Changing a nanobody against ribosomal protein uL22

A tyrosine on a helix of bacterial large ribosomal subunit protein uL22 lay at the centre of this site, between hydrophobic side chains and charged ones. Every structure and every shift in binding described here was computed, and none was measured.

Target sequence: MEAICRARYLKISQKKMIRFINVVRGRRLDLVLEYLDTLPHKGAKYLAKALRSAYANLVNNKGSKAKMSEVFVKDIAVNQAFSLKRVMPRARGSADIIRRRFCSLYVVVSDELNSVKG

Starting nanobody: QVQLVESGGGLVQSGDSLRLSCTASGRTLRNFLVGWYRQAPGKRRELVADINTNGKTAYADSVKGRFTISRDNTKDTVYLQMNSLKPEDTAVYYCNAGDLYYGDNYWGKGTQVTVSS

Predicted complex (target, then binder):
């Protein structure tokens, strides 16, 4: 069995999130979550939340009886959402333009332990 | 920056044992997820053993009971003990270290393991 979670409008860039998902993809869910939970940054928090939501779907909606130690991260994809321009005032009456980037996560978890497929 | 060096590969016969080592320089491995991957000719790279920062381990079904991953953080080294080797275990074995604090991901160059009948 497998289940998904889509997390949209995460306040983190695709480029930054890609670094984290490349570490996580294909690994066992319990090992990954234990590590993510020790980390204070928002990328880890978004990823842990998405993974837990996918696991909850696997158990509650698909009827899997697997423990997190029997579940693996089958796939993760991240897409760039839109970005917003934000004006940042400066002390001398000038302004900078900054870009706030958002991303979307698509997470797949499976209770069928297997080699990572792309 | 981290450099990973694998050692311990070689040519052995079916039923033999080997111990692979992955040693880091530059940064300690204590805060990394570390995994052993293998890639046989014509196949995709697969994760065979994994160990997290707290020493929790996971194994592919094809190696459970035969392979043991362990870490020694005082030597910045992760080991893969491979017992009861089979010709199907023939592959290049790669060490991977992943850091979820910064999102860093490092690979070794690999070590060849060949198991003859």
């Amino acid at each position: 069995m497998e289940a998904i979670c889509r997390a949209r409008y995460l306040k983190i860039s695709q480029k930054k999130m890609i670094r984290f998902i490349n570490v996580v993809r294909g690994r066992r869910l319990d090992l990954v979550l234990e590590y993510l939970d020790t980390l204070p940054h928002k990328g880890a928090k978004y990823l842990a939340k998405a993974l837990r939501s996918a696991y909850a779907n696997l158990v509650n909606n698909k009827g899997s009886k697997a423990k997190m130690s029997e579940v693996f991260v089958k796939d993760i994809a991240v897409n760039q959402a839109f970005s917003l321009k934000r004006v940042m005032p400066r002390a001398r009456g000038s302004a900078d333009i900054i870009r706030r980037r958002f991303c979307s996560l698509y997470v797949v978890v499976s209770d069928e332990l297997n080699s990572v497929k792309g | 920056q981290v450099q990973l060096v694998e050692s311990g590969g070689g040519l052995v016969q079916s039923g033999d044992s080997l111990r692979l080592s992955c040693t880091a320089s530059g940064r300690t491995l204590r805060n990394f997820l570390v995994g052993w991957y293998r890639q046989a000719p014509g196949k995709r790279r697969e994760l065979v053993a994994d160990i997290n920062t707290n020493g929790k381990t996971a194994y592919a079904d094809s190696v459970k009971g035969r392979f043991t991953i362990s870490r020694d953080n005082t030597k910045d080294t992760v080991y893969l003990q491979m017992n009861s080797l089979k010709p199907e275990d023939t592959a290049v074995y790669y060490c991977n270290a992943g850091d979820l604090y910064y999102g860093d991901n490092y690979w070794g160059k690999g070590t060849q393991v060949t198991v003859s009948s």

Numbering runs sequentially along each chain, without an antibody scheme. Initially, the binder's Leu100 in CDR3 nestled among target Phe20, Val23, Val24, Tyr35 and Leu36. In CDR2, binder Asp50 formed a salt bridge with target Arg27, and binder Lys56 with target Asp30 and Glu34. Each step changed the current lead, beginning with this design.

1. Thr53Pro in CDR2 made the nanobody more likely to bind, by the model. Proline rested against target Tyr35 as threonine had, and binder Asn52 gained a hydrogen bond to the backbone of target Leu31. Proline restricts backbone motion, so it may have steadied the loop. This became the current lead.

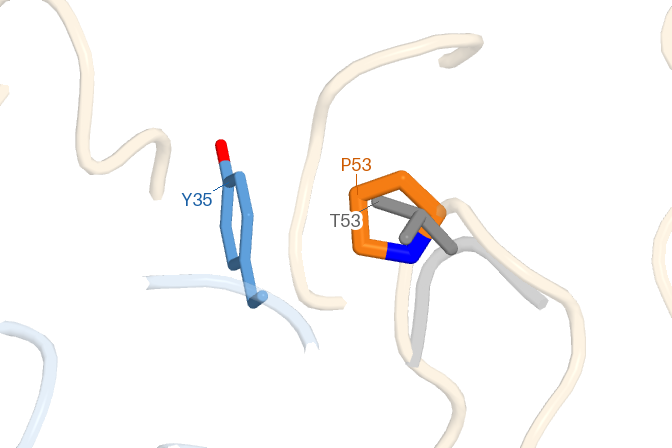
Thr53Pro beside target Tyr35, with the old side chain gray, the new one orange and target residues blue. Here and below, any dashes link polar atoms that lie close in one sampled model; a bond that most other predictions lack is treated as absent in the text.

2. With Val34Glu in CDR1, the modelled interface deteriorated sharply. Either side chain only grazed target Arg27, so the new charge found no salt bridge. Binder Lys56 lost its bridge to target Glu34, suggesting an indirect disturbance.

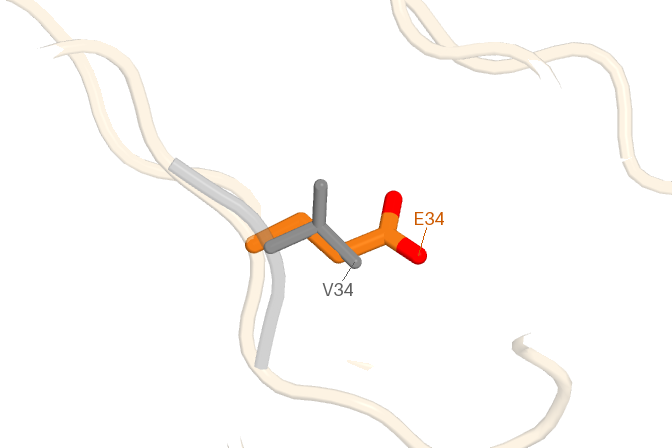
Val34Glu, with no target residue near enough to draw.

3. Asp50Ile, Pro53Ile and Tyr59Phe, all in CDR2, left binding far less likely by the model, which could not place the nanobody reliably. Isoleucine cannot reproduce Asp50's salt bridge to target Arg27, a plausible cost, though the three changes were not separated.

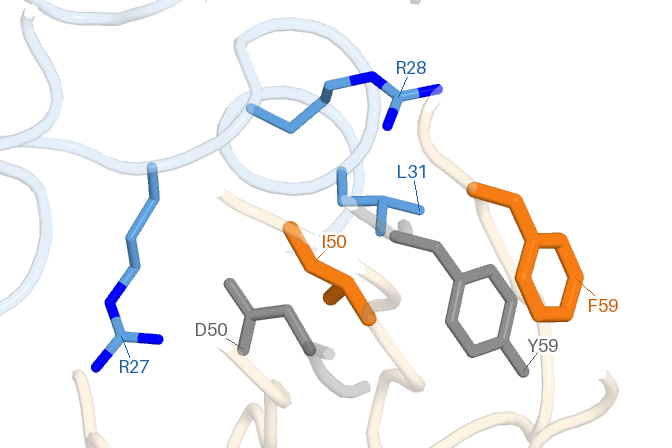
Asp50Ile and Tyr59Phe with target Arg27, Arg28 and Leu31.

4. Ala58Thr in CDR2, with Leu100Pro and Tyr101Glu in CDR3, caused a large deterioration of the modelled interface. Proline kept contact with target Phe20 and Tyr35 but lost Val23, Val24, Leu36 and leucine's backbone hydrogen bonds. Glutamate traded packing against target Leu39 and Pro40 for hydrogen bonds to Arg19 and His41, while threonine added contact with Leu31. These gains apparently did not offset the losses.

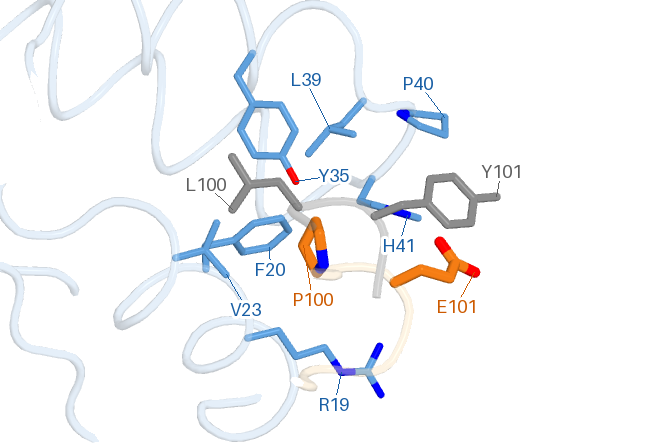
Leu100Pro and Tyr101Glu with target Arg19, Phe20, Val23, Tyr35, Leu39, Pro40 and His41.

5. Leu100Phe alone was less likely to bind, by the model. The ring reached target Leu39, Ala44 and Leu47 but gave up Val23, Val24 and the backbone hydrogen bond to His41. Binder Asn31 also lost its bond to target Tyr35. Leucine's branched shape seemed to suit this hollow better than a larger, flat ring.

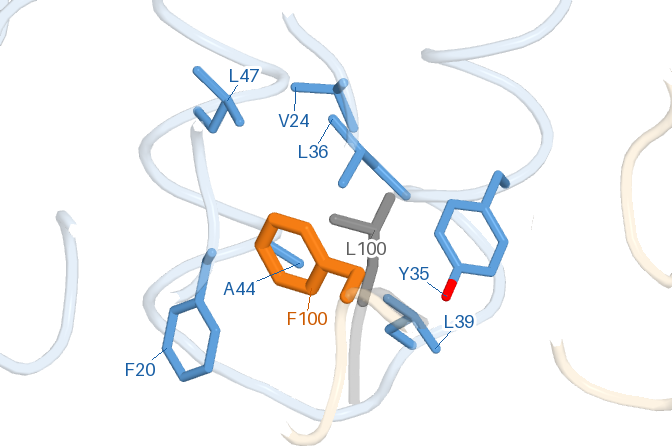
Leu100Phe among target Phe20, Val24, Tyr35, Leu36, Leu39, Ala44 and Leu47.

6. After Leu33Gly in CDR1 and Gly98Arg and Leu100Tyr in CDR3, predicted binding fell steeply, and no dependable arrangement emerged. Glycine removed a side chain that had lain against target Arg27, Leu31 and Tyr35, while arginine and tyrosine may have crowded the neighbouring hydrophobic patch.

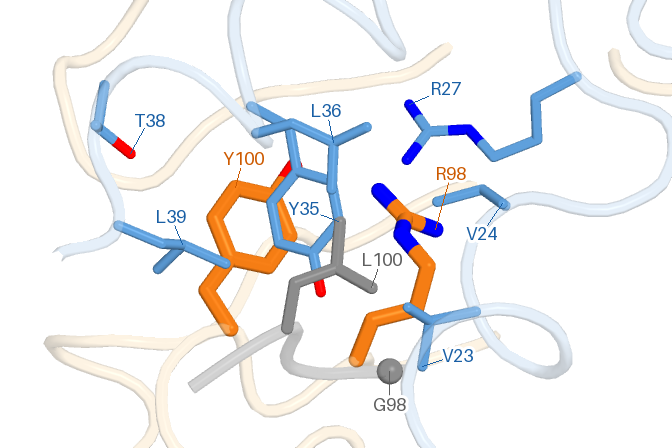
Leu100Tyr and Gly98Arg with target Val23, Val24, Arg27, Tyr35, Leu36, Thr38 and Leu39.

7. Asn54Arg and Lys56Arg in CDR2, with Tyr101Arg in CDR3, improved the modelled interface. Arg54 still lay against target Glu34, Arg56 kept the salt bridges to Asp30 and Glu34, and Arg101 retained Leu39 but not Pro40. Binder Tyr59 replaced Thr57 in a backbone hydrogen bond to target Arg28, and binder Asp99 bonded to target Tyr35. More positive charge near the acidic pair may have helped, but no change was tested alone. All three passed into the current lead.

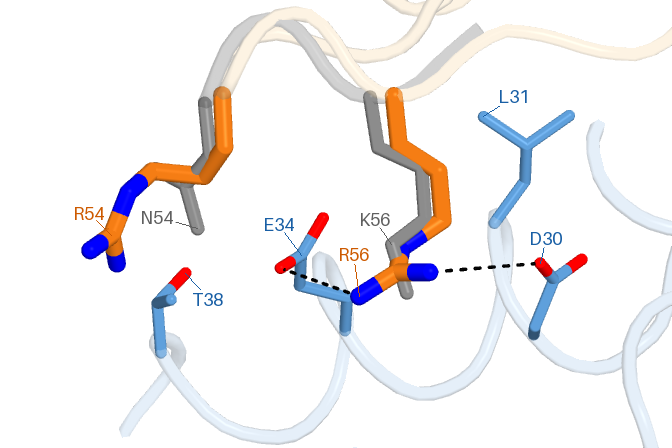
Lys56Arg and Asn54Arg with target Asp30, Leu31, Glu34 and Thr38.

8. Asn31Ile, Ala58Lys and Asp99Tyr, one in each CDR, made binding much less likely by the model and left the placement uncertain. Binder Asn31 and Asp99 had both hydrogen-bonded to target Tyr35. Ala58 had sat against target Arg28, where lysine could bring crowding and charge repulsion.

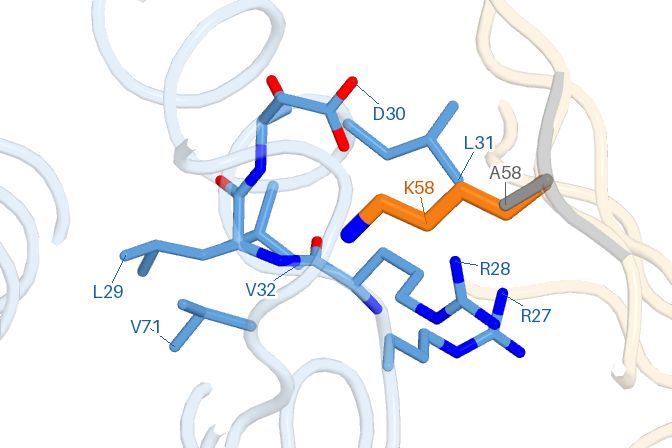
Ala58Lys, laid onto the earlier design's pose, near target Arg27, Arg28, Leu31 and their neighbours.

9. Leu100Phe, now in the arginine-bearing lead, again lowered the predicted likelihood of binding. The ring once more left target Val23 and Val24 for the region around Ala44 and Leu47. Binder Asp61 gained a salt bridge to target Arg28, but binder Asp104 lost its bridge to target Arg19. Leucine was thus favored over phenylalanine in both backgrounds.

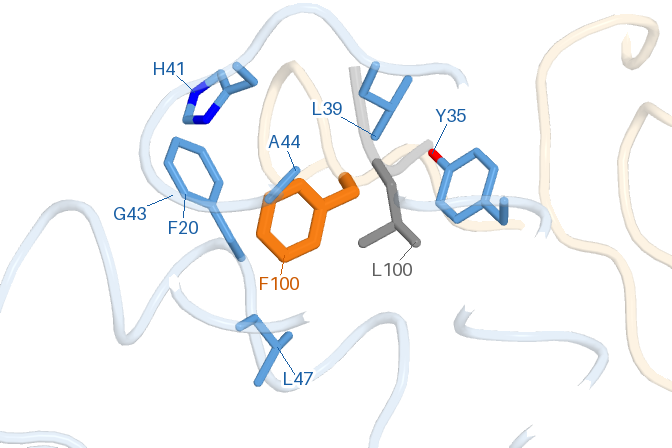
Leu100Phe with target Phe20, Tyr35, Leu39, His41, Gly43, Ala44 and Leu47.

10. The modelled interface deteriorated greatly with Ile51Leu and Pro53Phe in CDR2 plus Leu100Met in CDR3. No trustworthy complex was obtained. Although all three replacements were hydrophobic, losing proline's rigidity or leucine's branching could have spoiled the fit around target Tyr35.

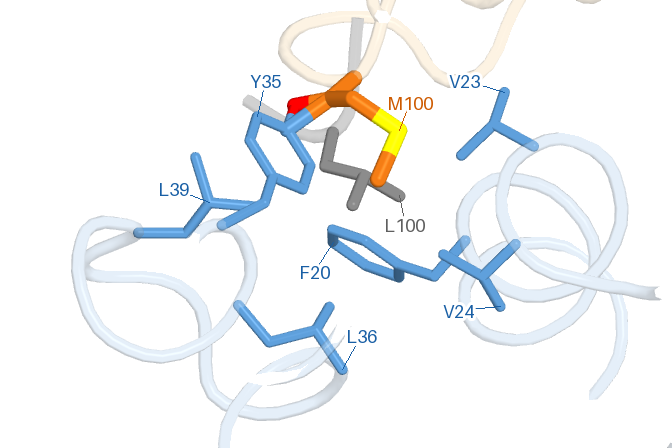
Leu100Met with target Phe20, Val23, Val24, Tyr35, Leu36 and Leu39.

11. Leu33Phe in CDR1, with Asp99Phe and Gly103Ser in CDR3, was far less likely to bind, by the model. Phe33 spread onto target Val23, Leu31 and Val32, but Phe99 could not keep aspartate's hydrogen bond to Tyr35, and Ser103 only skimmed the surface. The salt bridge to target Glu34 shifted from binder Arg56 to Arg54. Broader packing came with a poorer prediction.

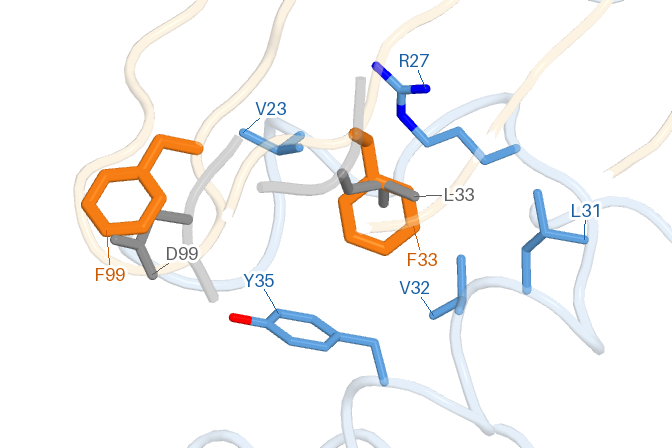
Leu33Phe and Asp99Phe with target Val23, Arg27, Leu31, Val32 and Tyr35.

12. Leu33Tyr in CDR1, with Pro53Leu and Arg54Thr in CDR2, sharply reduced predicted binding and gave no reliable binding geometry. The old side chains had lined target Arg27, Glu34 and Tyr35. Added bulk, a looser loop or lost charge might each have contributed.

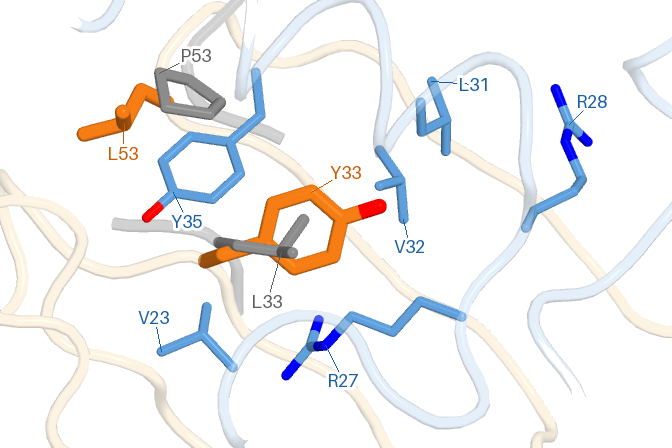
Leu33Tyr and Pro53Leu with target Val23, Arg27, Arg28, Leu31, Val32 and Tyr35.

13. By the model, binding became far less likely with Leu33Met, Asp50Tyr and Asn105Asp, spread across the three CDRs. The nanobody's position was unresolved. As in step 3, the acidic partner of target Arg27 was gone, and here a charge also replaced the neutral contact with target Val23.

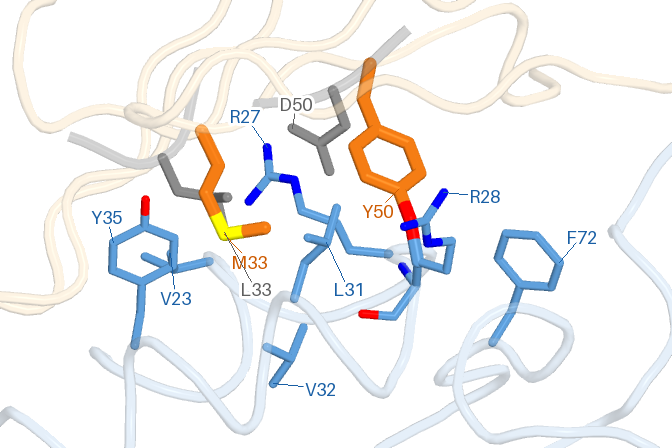
Leu33Met and Asp50Tyr near target Val23, Arg27, Arg28, Leu31 and Tyr35.

14. Asn52His, Pro53Leu and Tyr59Gln in CDR2 made the modelled interface deteriorate markedly. Histidine still touched target Leu31 and Glu34 but lost asparagine's hydrogen bonds to both. Leucine kept contact with target Tyr35, while Gln59 lost the backbone bond to Arg28. Binder Arg56 also came close to target Arg28, a potentially repulsive pairing.

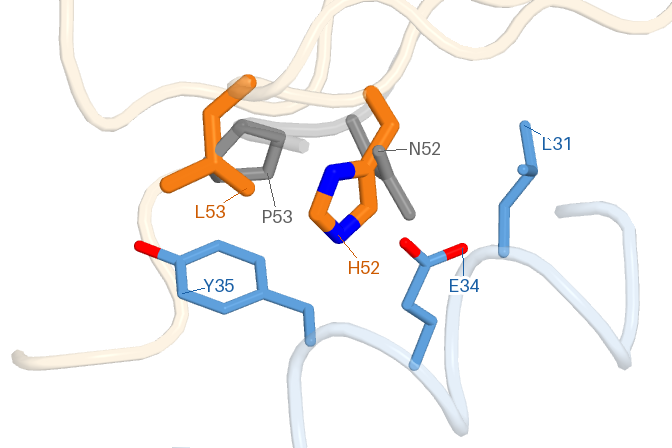
Asn52His and Pro53Leu with target Leu31, Glu34 and Tyr35.

15. Ile51Val and Arg56Lys in CDR2, with Gly103Ala in CDR3, produced a large drop in the predicted likelihood of binding. Yet lysine kept the salt bridges to target Asp30 and Glu34, valine stayed marginal to the interface, and alanine settled against target Arg19 and Phe20. The contacts did not explain the drop.

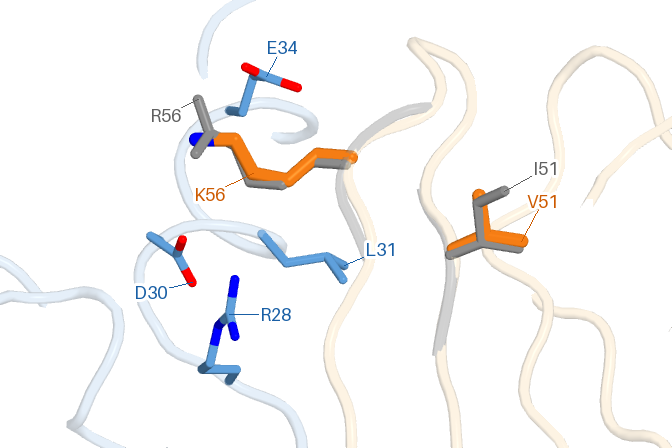
Arg56Lys and Ile51Val with target Arg28, Asp30, Leu31 and Glu34.

16. With Pro53Ile and Ala58Trp in CDR2 and Gly98Ile in CDR3, the nanobody was much less likely to bind by the model, and could not be positioned with confidence. Small residues had faced target Arg28, Val23 and Tyr35, so the bulky replacements may have lacked room.

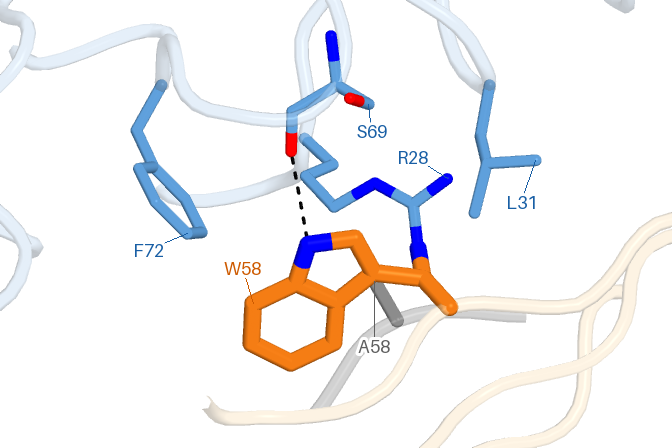
Ala58Trp with target Arg28, Leu31, Ser69 and Phe72.

17. Ile51Leu in CDR2, with Arg101Leu and Tyr102Asp in CDR3, brought a steep deterioration of the modelled interface. Leu51 still brushed target Leu31, Leu101 still met Leu39, and Asp102 kept the backbone hydrogen bond to Arg19. These unchanged contacts offered no explanation.

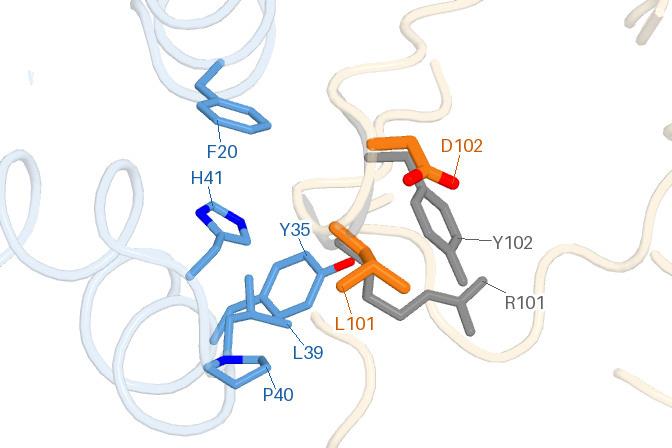
Arg101Leu and Tyr102Asp with target Phe20, Tyr35, Leu39, Pro40 and His41.

18. Val34Arg, Tyr59Leu and Asp99Asn, one per CDR, left the nanobody less likely to bind, by the model. Neither Arg34 nor Leu59 held a steady contact, and binder Thr57 took back the backbone bond to target Arg28. Asn99 lost the hydrogen bond to target Tyr35, perhaps because a neutral amide is a weaker acceptor than a carboxylate.

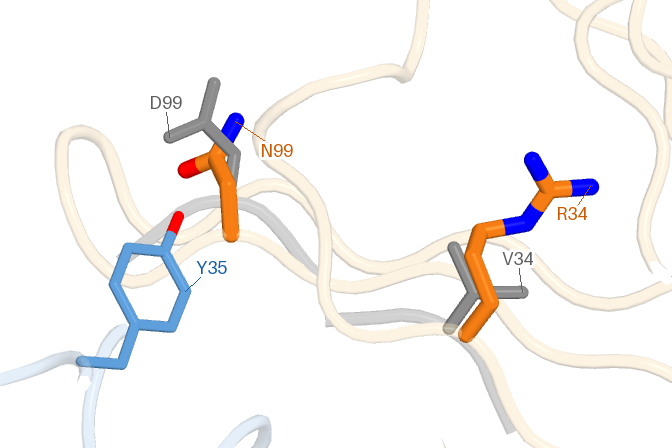
Asp99Asn and Val34Arg with target Tyr35.

The best design was the lead from step 7, carrying Thr53Pro, Asn54Arg, Lys56Arg and Tyr101Arg. By the model, it was far more likely to bind than the start, and its interface was confidently predicted.

Final nanobody: QVQLVESGGGLVQSGDSLRLSCTASGRTLRNFLVGWYRQAPGKRRELVADINPRGRTAYADSVKGRFTISRDNTKDTVYLQMNSLKPEDTAVYYCNAGDLRYGDNYWGKGTQVTVSS

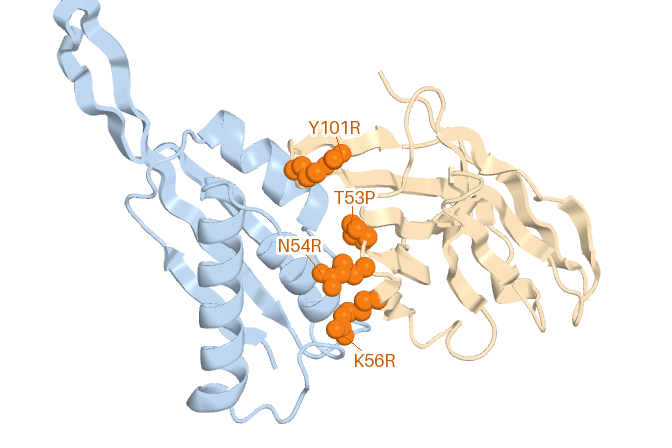
The final complex, with the target pale blue, the binder pale orange and the side chains that differ from the start as orange spheres.

The predictions favored surrounding target Tyr35 with compact hydrophobic residues, the binder's Leu33, Pro53 and Leu100, and with hydrogen bonds from Asn31's backbone and Asp99. Proline at 53 and leucine at 100 had the most direct support, from single changes. Around this core they favored complementary charge: binder Asp50 against target Arg27, Asp104 against Arg19, and Arg54 and Arg56 by the acidic Asp30 and Glu34, with binder Asn52 hydrogen-bonding to target Leu31 and Glu34. Binder Arg101, against target Leu39, belonged to the same favored set of arginines.

The predictions disfavored phenylalanine at binder position 100 and glutamate at 34. Less certainly, since the changes came in groups, they argued against bulky side chains at 58 and 98, aromatic rings at 33, and removing the acids at 50 and 99.